The target is a phage gp6-like head-tail connector protein from Eubacteriales.

Target sequence: MENILSEVKLSLGLSSSDKDELLLSLIGRWAQRVLNHINEKQLPAELEYIVTELTIARYNQLGSEGLNSENSDGVNISYNTNLLSLYTKDLDKWIKDNKTQSNSRVRMRLI

Starting nanobody, numbered sequentially along the chain: DVQLVESGGGLVQPGGSLRLSCAASESISIDDLMAWYRQGPGEQRELVAVIWGGRMIYYADSVKGRFTISRDNAKNMVYLLMSNLRPEDTAVYYCNRLGYGPWGQGTQVTVSS

All structures and binding effects described here are predicted by computation, not measured in a laboratory.

The first trial, G99L in the nanobody's CDR3, is predicted to improve binding. The glycine only grazes target E21, whereas leucine packs against E21, L22 and S25. The gain probably comes from covering helical surface that a residue without a side chain leaves open. G99L enters the parent sequence, the best design so far and the basis for each new trial.

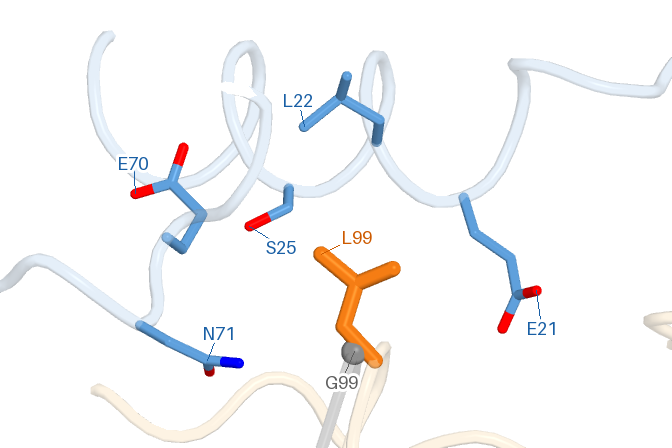
G99L beside target E21, L22 and S25, with the old side chain gray, the new one orange and target residues blue. Dashes in these pictures mark polar contacts in a single prediction; a bond that most other predictions lack is treated as absent in the text.

W52R, in CDR2, is predicted to impair binding severely. The parent's tryptophan lightly touches target G28 and Q32, and with arginine the nanobody has no reliable placement. A charged group may be poorly tolerated over the exposed helix backbone at G28. The mutation is dropped.

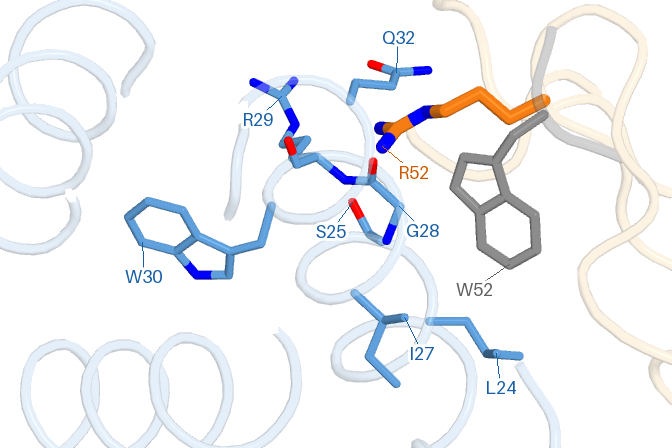
W52R laid onto the parent's pose, near target G28 and Q32.

L33R+V50A is also predicted to impair binding greatly and is discarded. L33 in CDR1 brushes target L24, S25 and G28, and V50 in CDR2 brushes L24. The variant's pose is too uncertain to show new contacts, so the added charge and the smaller side chain cannot be judged separately.

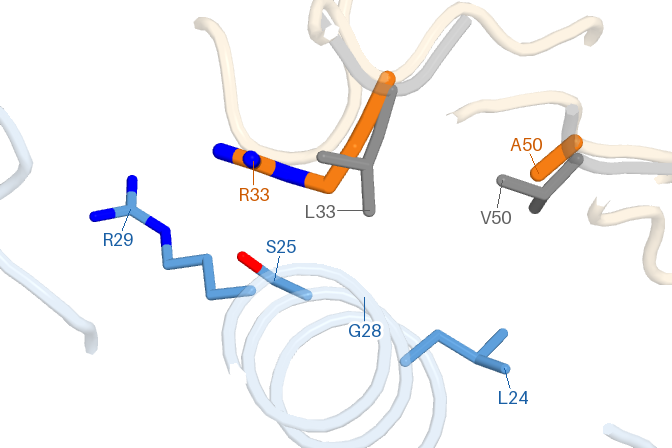
L33R+V50A with target L24, S25, G28 and R29.

With Y58K in CDR2, predicted binding is sharply impaired. The tyrosine rests against target E2, L5 and L24, while the lysine variant finds no dependable pose. Lysine could in principle pair with E2, but it probably makes a poor substitute for an aromatic ring against the leucines. Y58 stays.

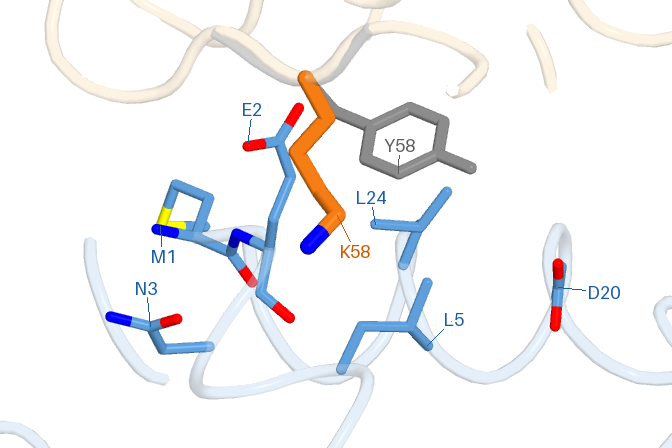
Y58K laid onto the parent's pose, near target E2, L5 and L24.

R55F+Y58G, both in CDR2, is predicted to impair binding heavily. In the parent, R55 lies against target K41 and Y58 covers E2, L5 and L24. The variant cannot be placed with confidence and is set aside. Losing the tyrosine ring again is a plausible cause, which leaves the effect of F55 unknown.

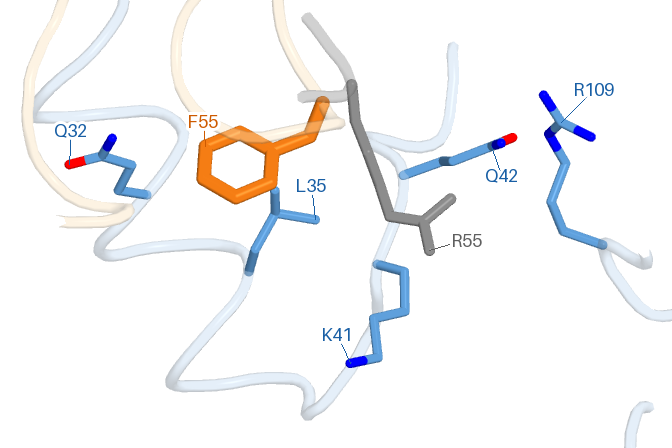
R55F laid onto the parent's pose, near target L35, K41 and Q42.

W52F+Y58K+L99G brings a large predicted impairment of binding and is not kept. It shrinks the ring near target G28 and Q32, removes the ring on L5 and L24, and gives up the leucine on E21, L22 and S25. No clear pose emerges. Since Y58K does comparable harm alone, little can be learned about F52.

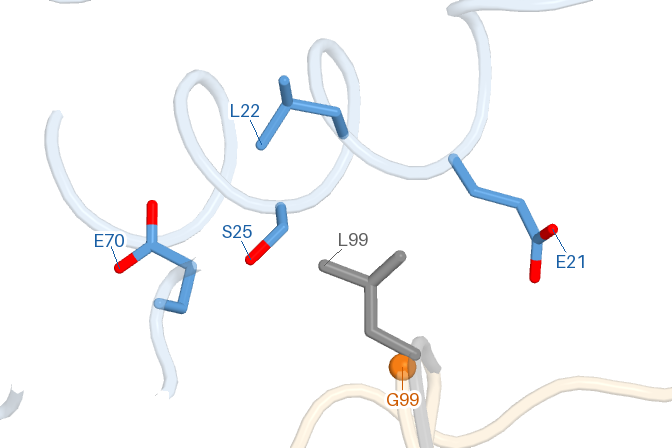
L99G laid onto the parent's pose, near target E21, L22 and S25.

R55M+Y59R, in CDR2, is predicted to improve binding greatly. Position 55 moves from target K41 to pack on M1, Q42 and L43, exchanging a positive neighbor for a largely nonpolar patch that should suit methionine. At position 59, a backbone hydrogen bond to target E2 gives way to a salt bridge with it.

The residues between them also shift: binder M56 leaves target M1 and A31 for E2, I57 settles on M1 and L24, and Y58 comes off E2. This trial does not apportion the gain, and both mutations join the parent sequence.

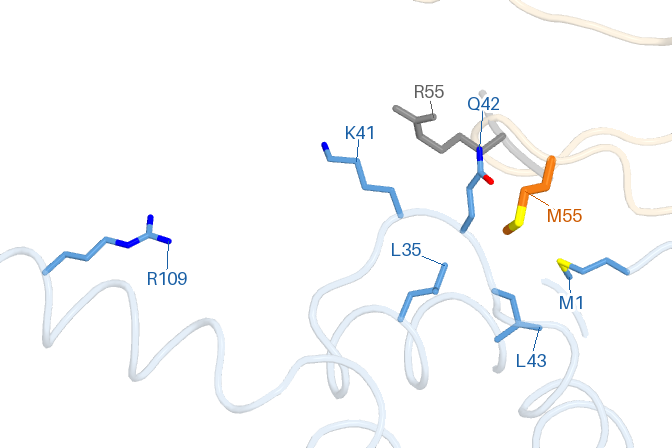
R55M among target M1, K41, Q42 and L43.

L33T is predicted to leave binding essentially unchanged. The leucine packs on target S25, and the shorter threonine makes no lasting contact, which suggests that this packing contributes little here. The parent keeps L33.

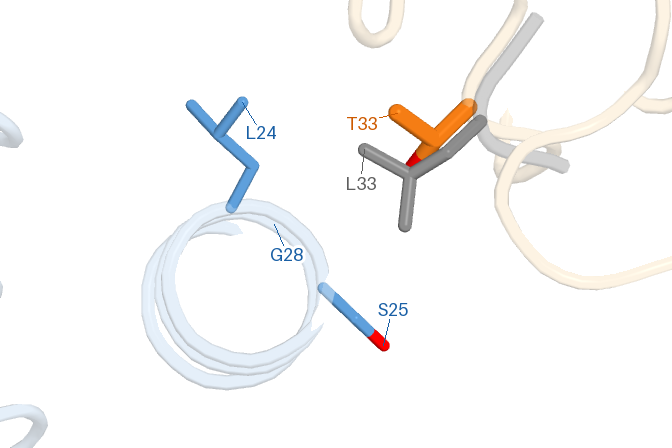
L33T beside target L24, S25 and G28.

M55Y+M56R is predicted to impair binding substantially. Y55 retains packing on target M1 and Q42, no longer packs on L43, and hydrogen bonds to the backbone of K41, Q42 and L43. R56 only skims target E2, on which the methionine packs. The new hydrogen bonds apparently do not repay the lost packing, though either mutation could be responsible. Both are dropped.

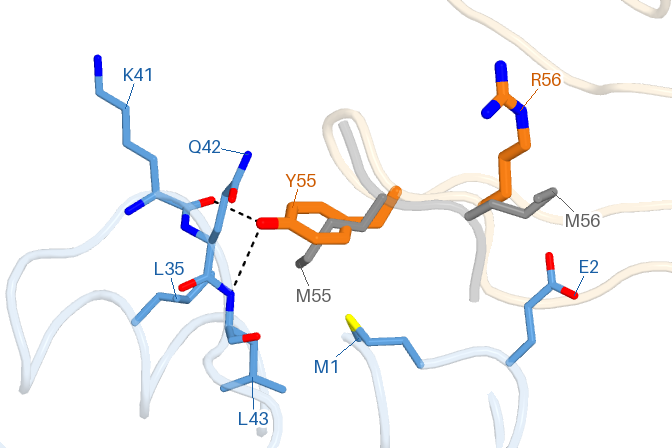
M55Y+M56R with target M1, E2, K41, Q42 and L43.

Predicted binding is badly impaired by M55Y+L98K+L99S, which is also discarded. Y55 again holds target M1 and Q42 but not L43. In CDR3, L98 packs on target E21, L24 and S25, whereas K98 has no stable partner despite the nearby glutamate. S99 replaces packing on E21 with a hydrogen bond. Framework Y37 also loses its packing on target E21, and M56 its packing on E2. The helix seems to favor nonpolar cover over these polar groups, although Y55 may share the blame.

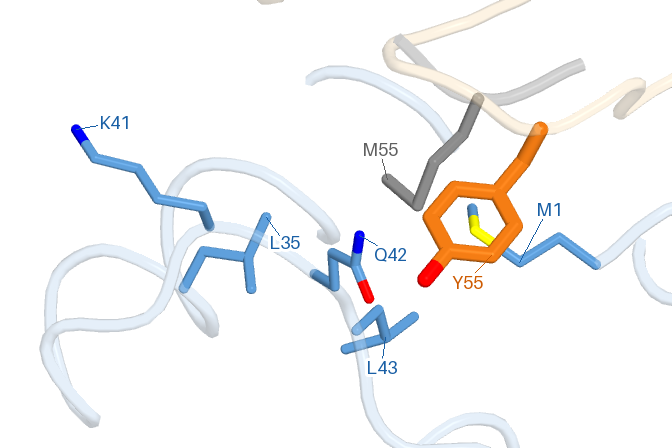
M55Y near target M1, K41, Q42 and L43.

The reversion R59Y is predicted to impair binding. The salt bridge to target E2 disappears, and tyrosine makes no persistent contact. Binder W52 also comes off target A31 and L35, and M55 off M1. In exchange, framework K64 pairs with target E2, M56 packs on M1 and L99 on S25, but these evidently fall short. This single mutation shows that R59 contributes in its own right, perhaps by steadying CDR2, and the arginine stays.

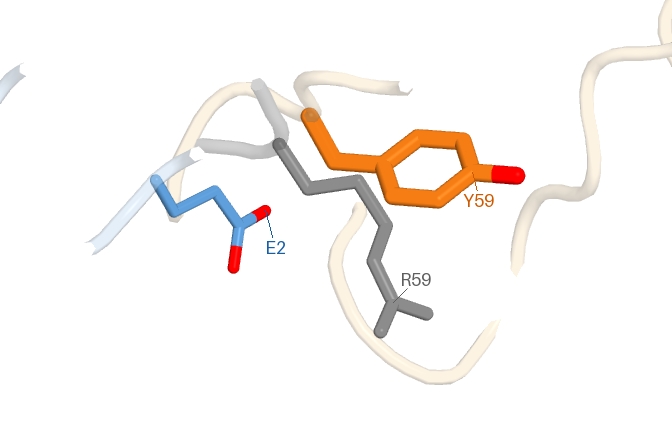
R59Y next to target E2.

W52R+M55R+L99G is predicted to impair binding markedly and is not adopted. The parent's W52 now packs on target G28, A31, Q32 and L35, M55 on M1, Q42 and L43, and L99 on E21. Replacing all of them leaves no trustworthy pose, consistent with the earlier results for W52R and G99L alone.

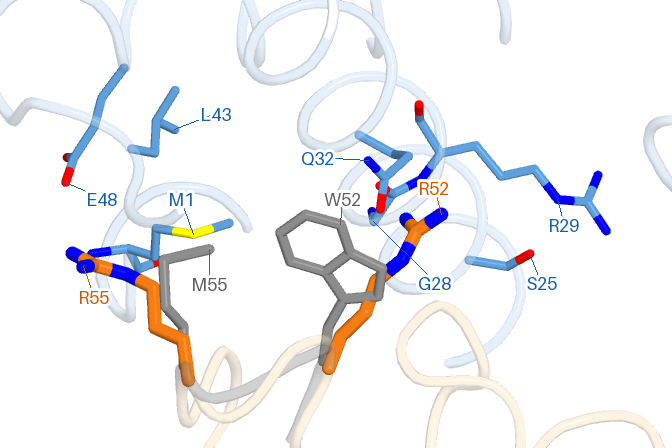
W52R+M55R laid onto the parent's pose, near target M1, G28, Q32 and L43.

I30L+D31G+W52L is predicted to improve binding. In CDR1, position 30 goes from no steady contact to a light touch on target Q32, and position 31 grazes Q32 both before and after. L52 packs only on target G28, giving up the tryptophan's reach to A31, Q32 and L35, while binder L33 gains packing on G28. The contacts do not readily explain the improvement, though a smaller residue at 52 may let the loops sit closer to the helix. The mutations enter the parent sequence together, with none individually credited.

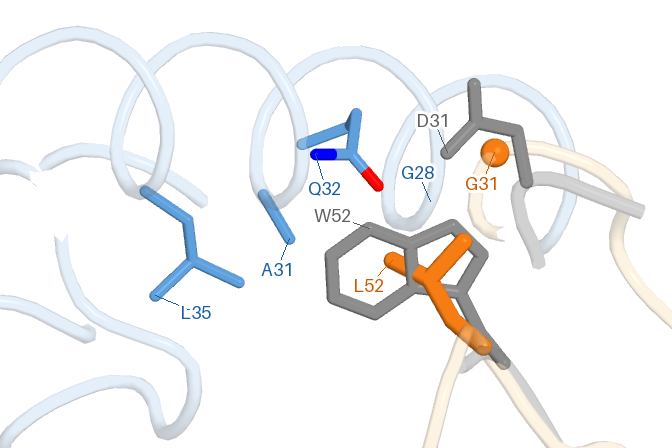
W52L and D31G with target G28, A31, Q32 and L35.

For M55R+M56P+R59Y, the prediction is a severe impairment of binding. The parent's M55 packs on target M1, L35, Q42 and L43, while M56 packs on E2 and R59 forms a salt bridge with it. The variant has no well-defined pose and is dropped. It undoes an earlier gain, and proline may also distort CDR2.

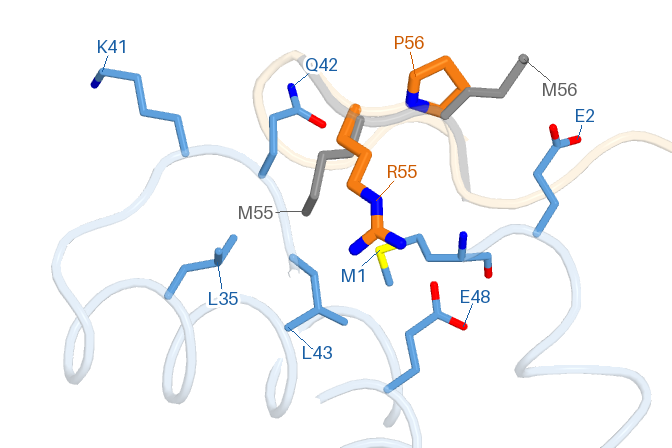
M55R+M56P laid onto the parent's pose, near target M1, E2, L35, Q42 and L43.

L33Y+M55D is predicted to impair binding strongly. Y33 keeps the leucine's packing on target S25 and G28, adds R29, and hydrogen bonds to the backbone of S25 and R29. D55 trades all the methionine's packing for a hydrogen bond to target Q42. Binder I57 leaves target M1 and L24, M56 moves from E2 back to M1 and A31, and Y58 returns to E2. A short, charged residue at 55 probably unsettles CDR2, though strain from the bulkier Y33 is also possible. Neither is kept.

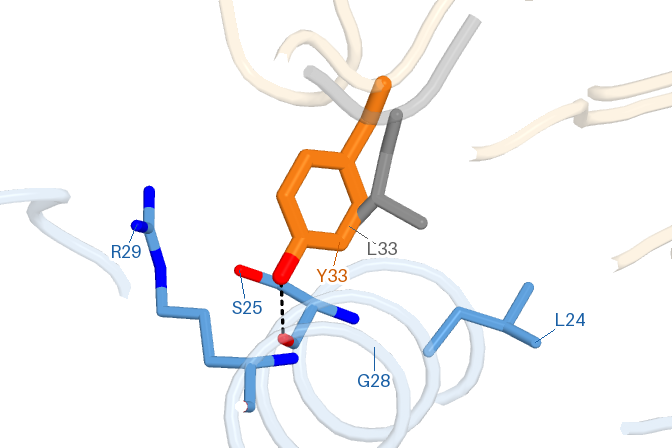
L33Y against target S25, G28 and R29.

L52W+G54D+R59Y is predicted to impair binding by a wide margin. W52 extends the leucine's contact with target G28 to M1 and L24, with a hydrogen bond to the L24 backbone. G54 grazes target Q42, but D54 finds no steady partner, and Y59 only brushes E2, which pairs with binder K64 instead. M55 loses target L35 and L43, M56 leaves E2 and gains A31, and Y58 regains E2. The added contacts seem not to offset the weakened hold of positions 55 and 59, and the parent stands.

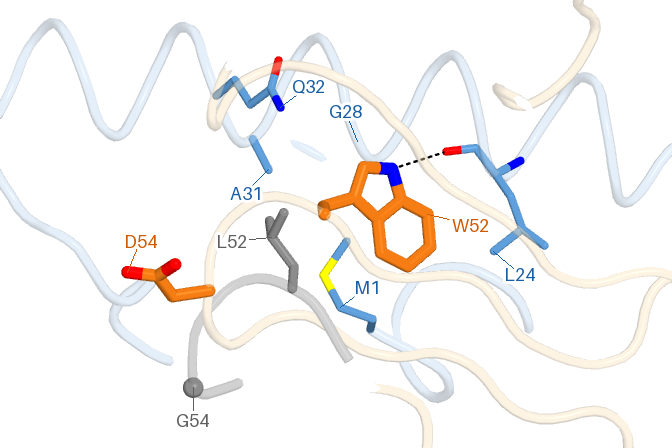
L52W+G54D with target M1, L24, G28 and Q32.

L52R+M55R+M56P causes a steep predicted impairment of binding and is discarded. It replaces the residues that pack on target G28, on the patch around M1 and L43, and on E2, and no credible pose results. The individual effects are unresolved, but arginine at 52 has already proved harmful alone in an earlier parent.

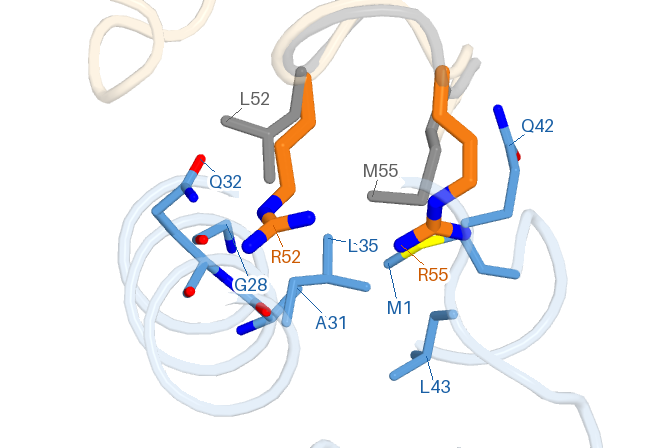
M55R+L52R laid onto the parent's pose, near target M1, G28, L35 and L43.

M56K+I57V+L98N is predicted to impair binding greatly. In the parent, M56 packs on target E2, I57 on M1 and L24, and L98 on E21, L24 and S25. The variant cannot be docked reliably and is set aside. Thinning the nonpolar cover on target L24 from both CDR2 and CDR3 is one possible cause, though K56 may contribute.

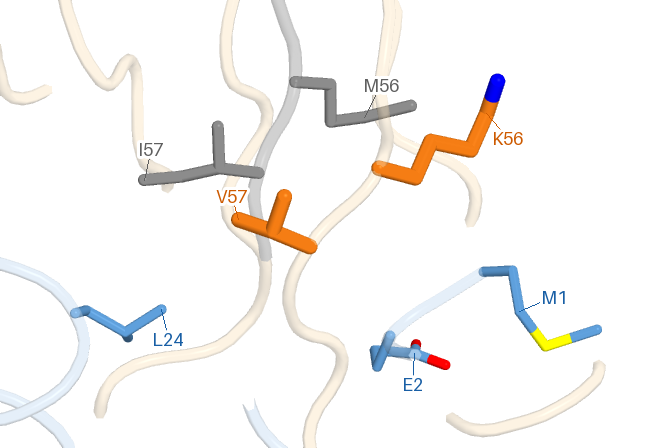
I57V and M56K with target M1, E2 and L24.

With L33M+L52D+Y58R, binding is predicted to be heavily impaired. The parent's L33 packs on target S25 and G28, L52 on G28, and Y58 on L5 and L24, while the variant's placement is uncertain. Charges at 52 and 58 are the likelier culprits, since each position has tolerated charge poorly in a single mutation. The parent is retained.

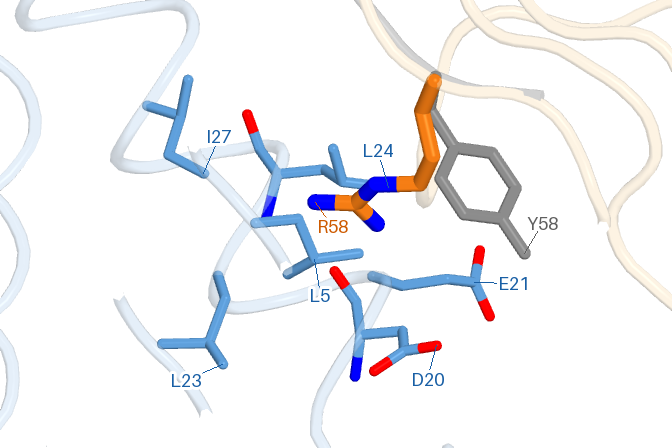
Y58R laid onto the parent's pose, near target L5, D20, E21 and L24.

The best design overall carries I30L+D31G+W52L+R55M+Y59R+G99L. It is predicted to bind far better than the starting nanobody, with a confidently modelled interface.

Final sequence: DVQLVESGGGLVQPGGSLRLSCAASESISLGDLMAWYRQGPGEQRELVAVILGGMMIYRADSVKGRFTISRDNAKNMVYLLMSNLRPEDTAVYYCNRLLYGPWGQGTQVTVSS

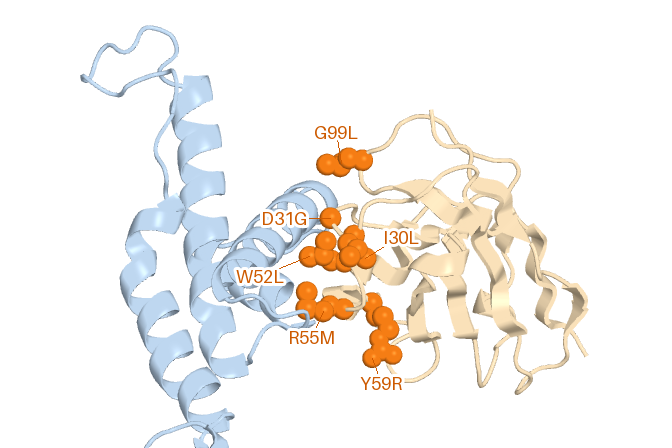
The final complex, with the target pale blue, the binder pale orange and side chains that differ from the start as orange spheres.

The predictions favor a binder that lays nonpolar side chains along the target helix from E21 to L35 and anchors CDR2 at the target's N-terminus. L98 and L99 in CDR3 cover target E21, with L98 reaching L24 and S25, while framework Y37 packs on and hydrogen bonds to E21. In CDR2, the favored arrangement has aromatic Y58 on target L5 and L24, I57 on M1 and L24, and a flexible, nonpolar methionine at 55 among M1, L35, Q42 and L43. M56 packs on target E2, and arginine at 59 supplies the salt bridge to it. Position 52 suits a hydrophobic residue over target G28, with leucine favored when accompanied by L30 and G31. Position 33 accepts either leucine or threonine.

The clearest mutations to avoid are those that put a positive charge at 52 or 58, or return 59 to tyrosine or 99 to glycine. Tyrosine or aspartate at 55, proline or basic residues at 56, and polar residues at 98 also accompany weaker predicted binding, though only in combinations. Where new hydrogen bonds come at the expense of packing in these trials, the predictions favor keeping the packing.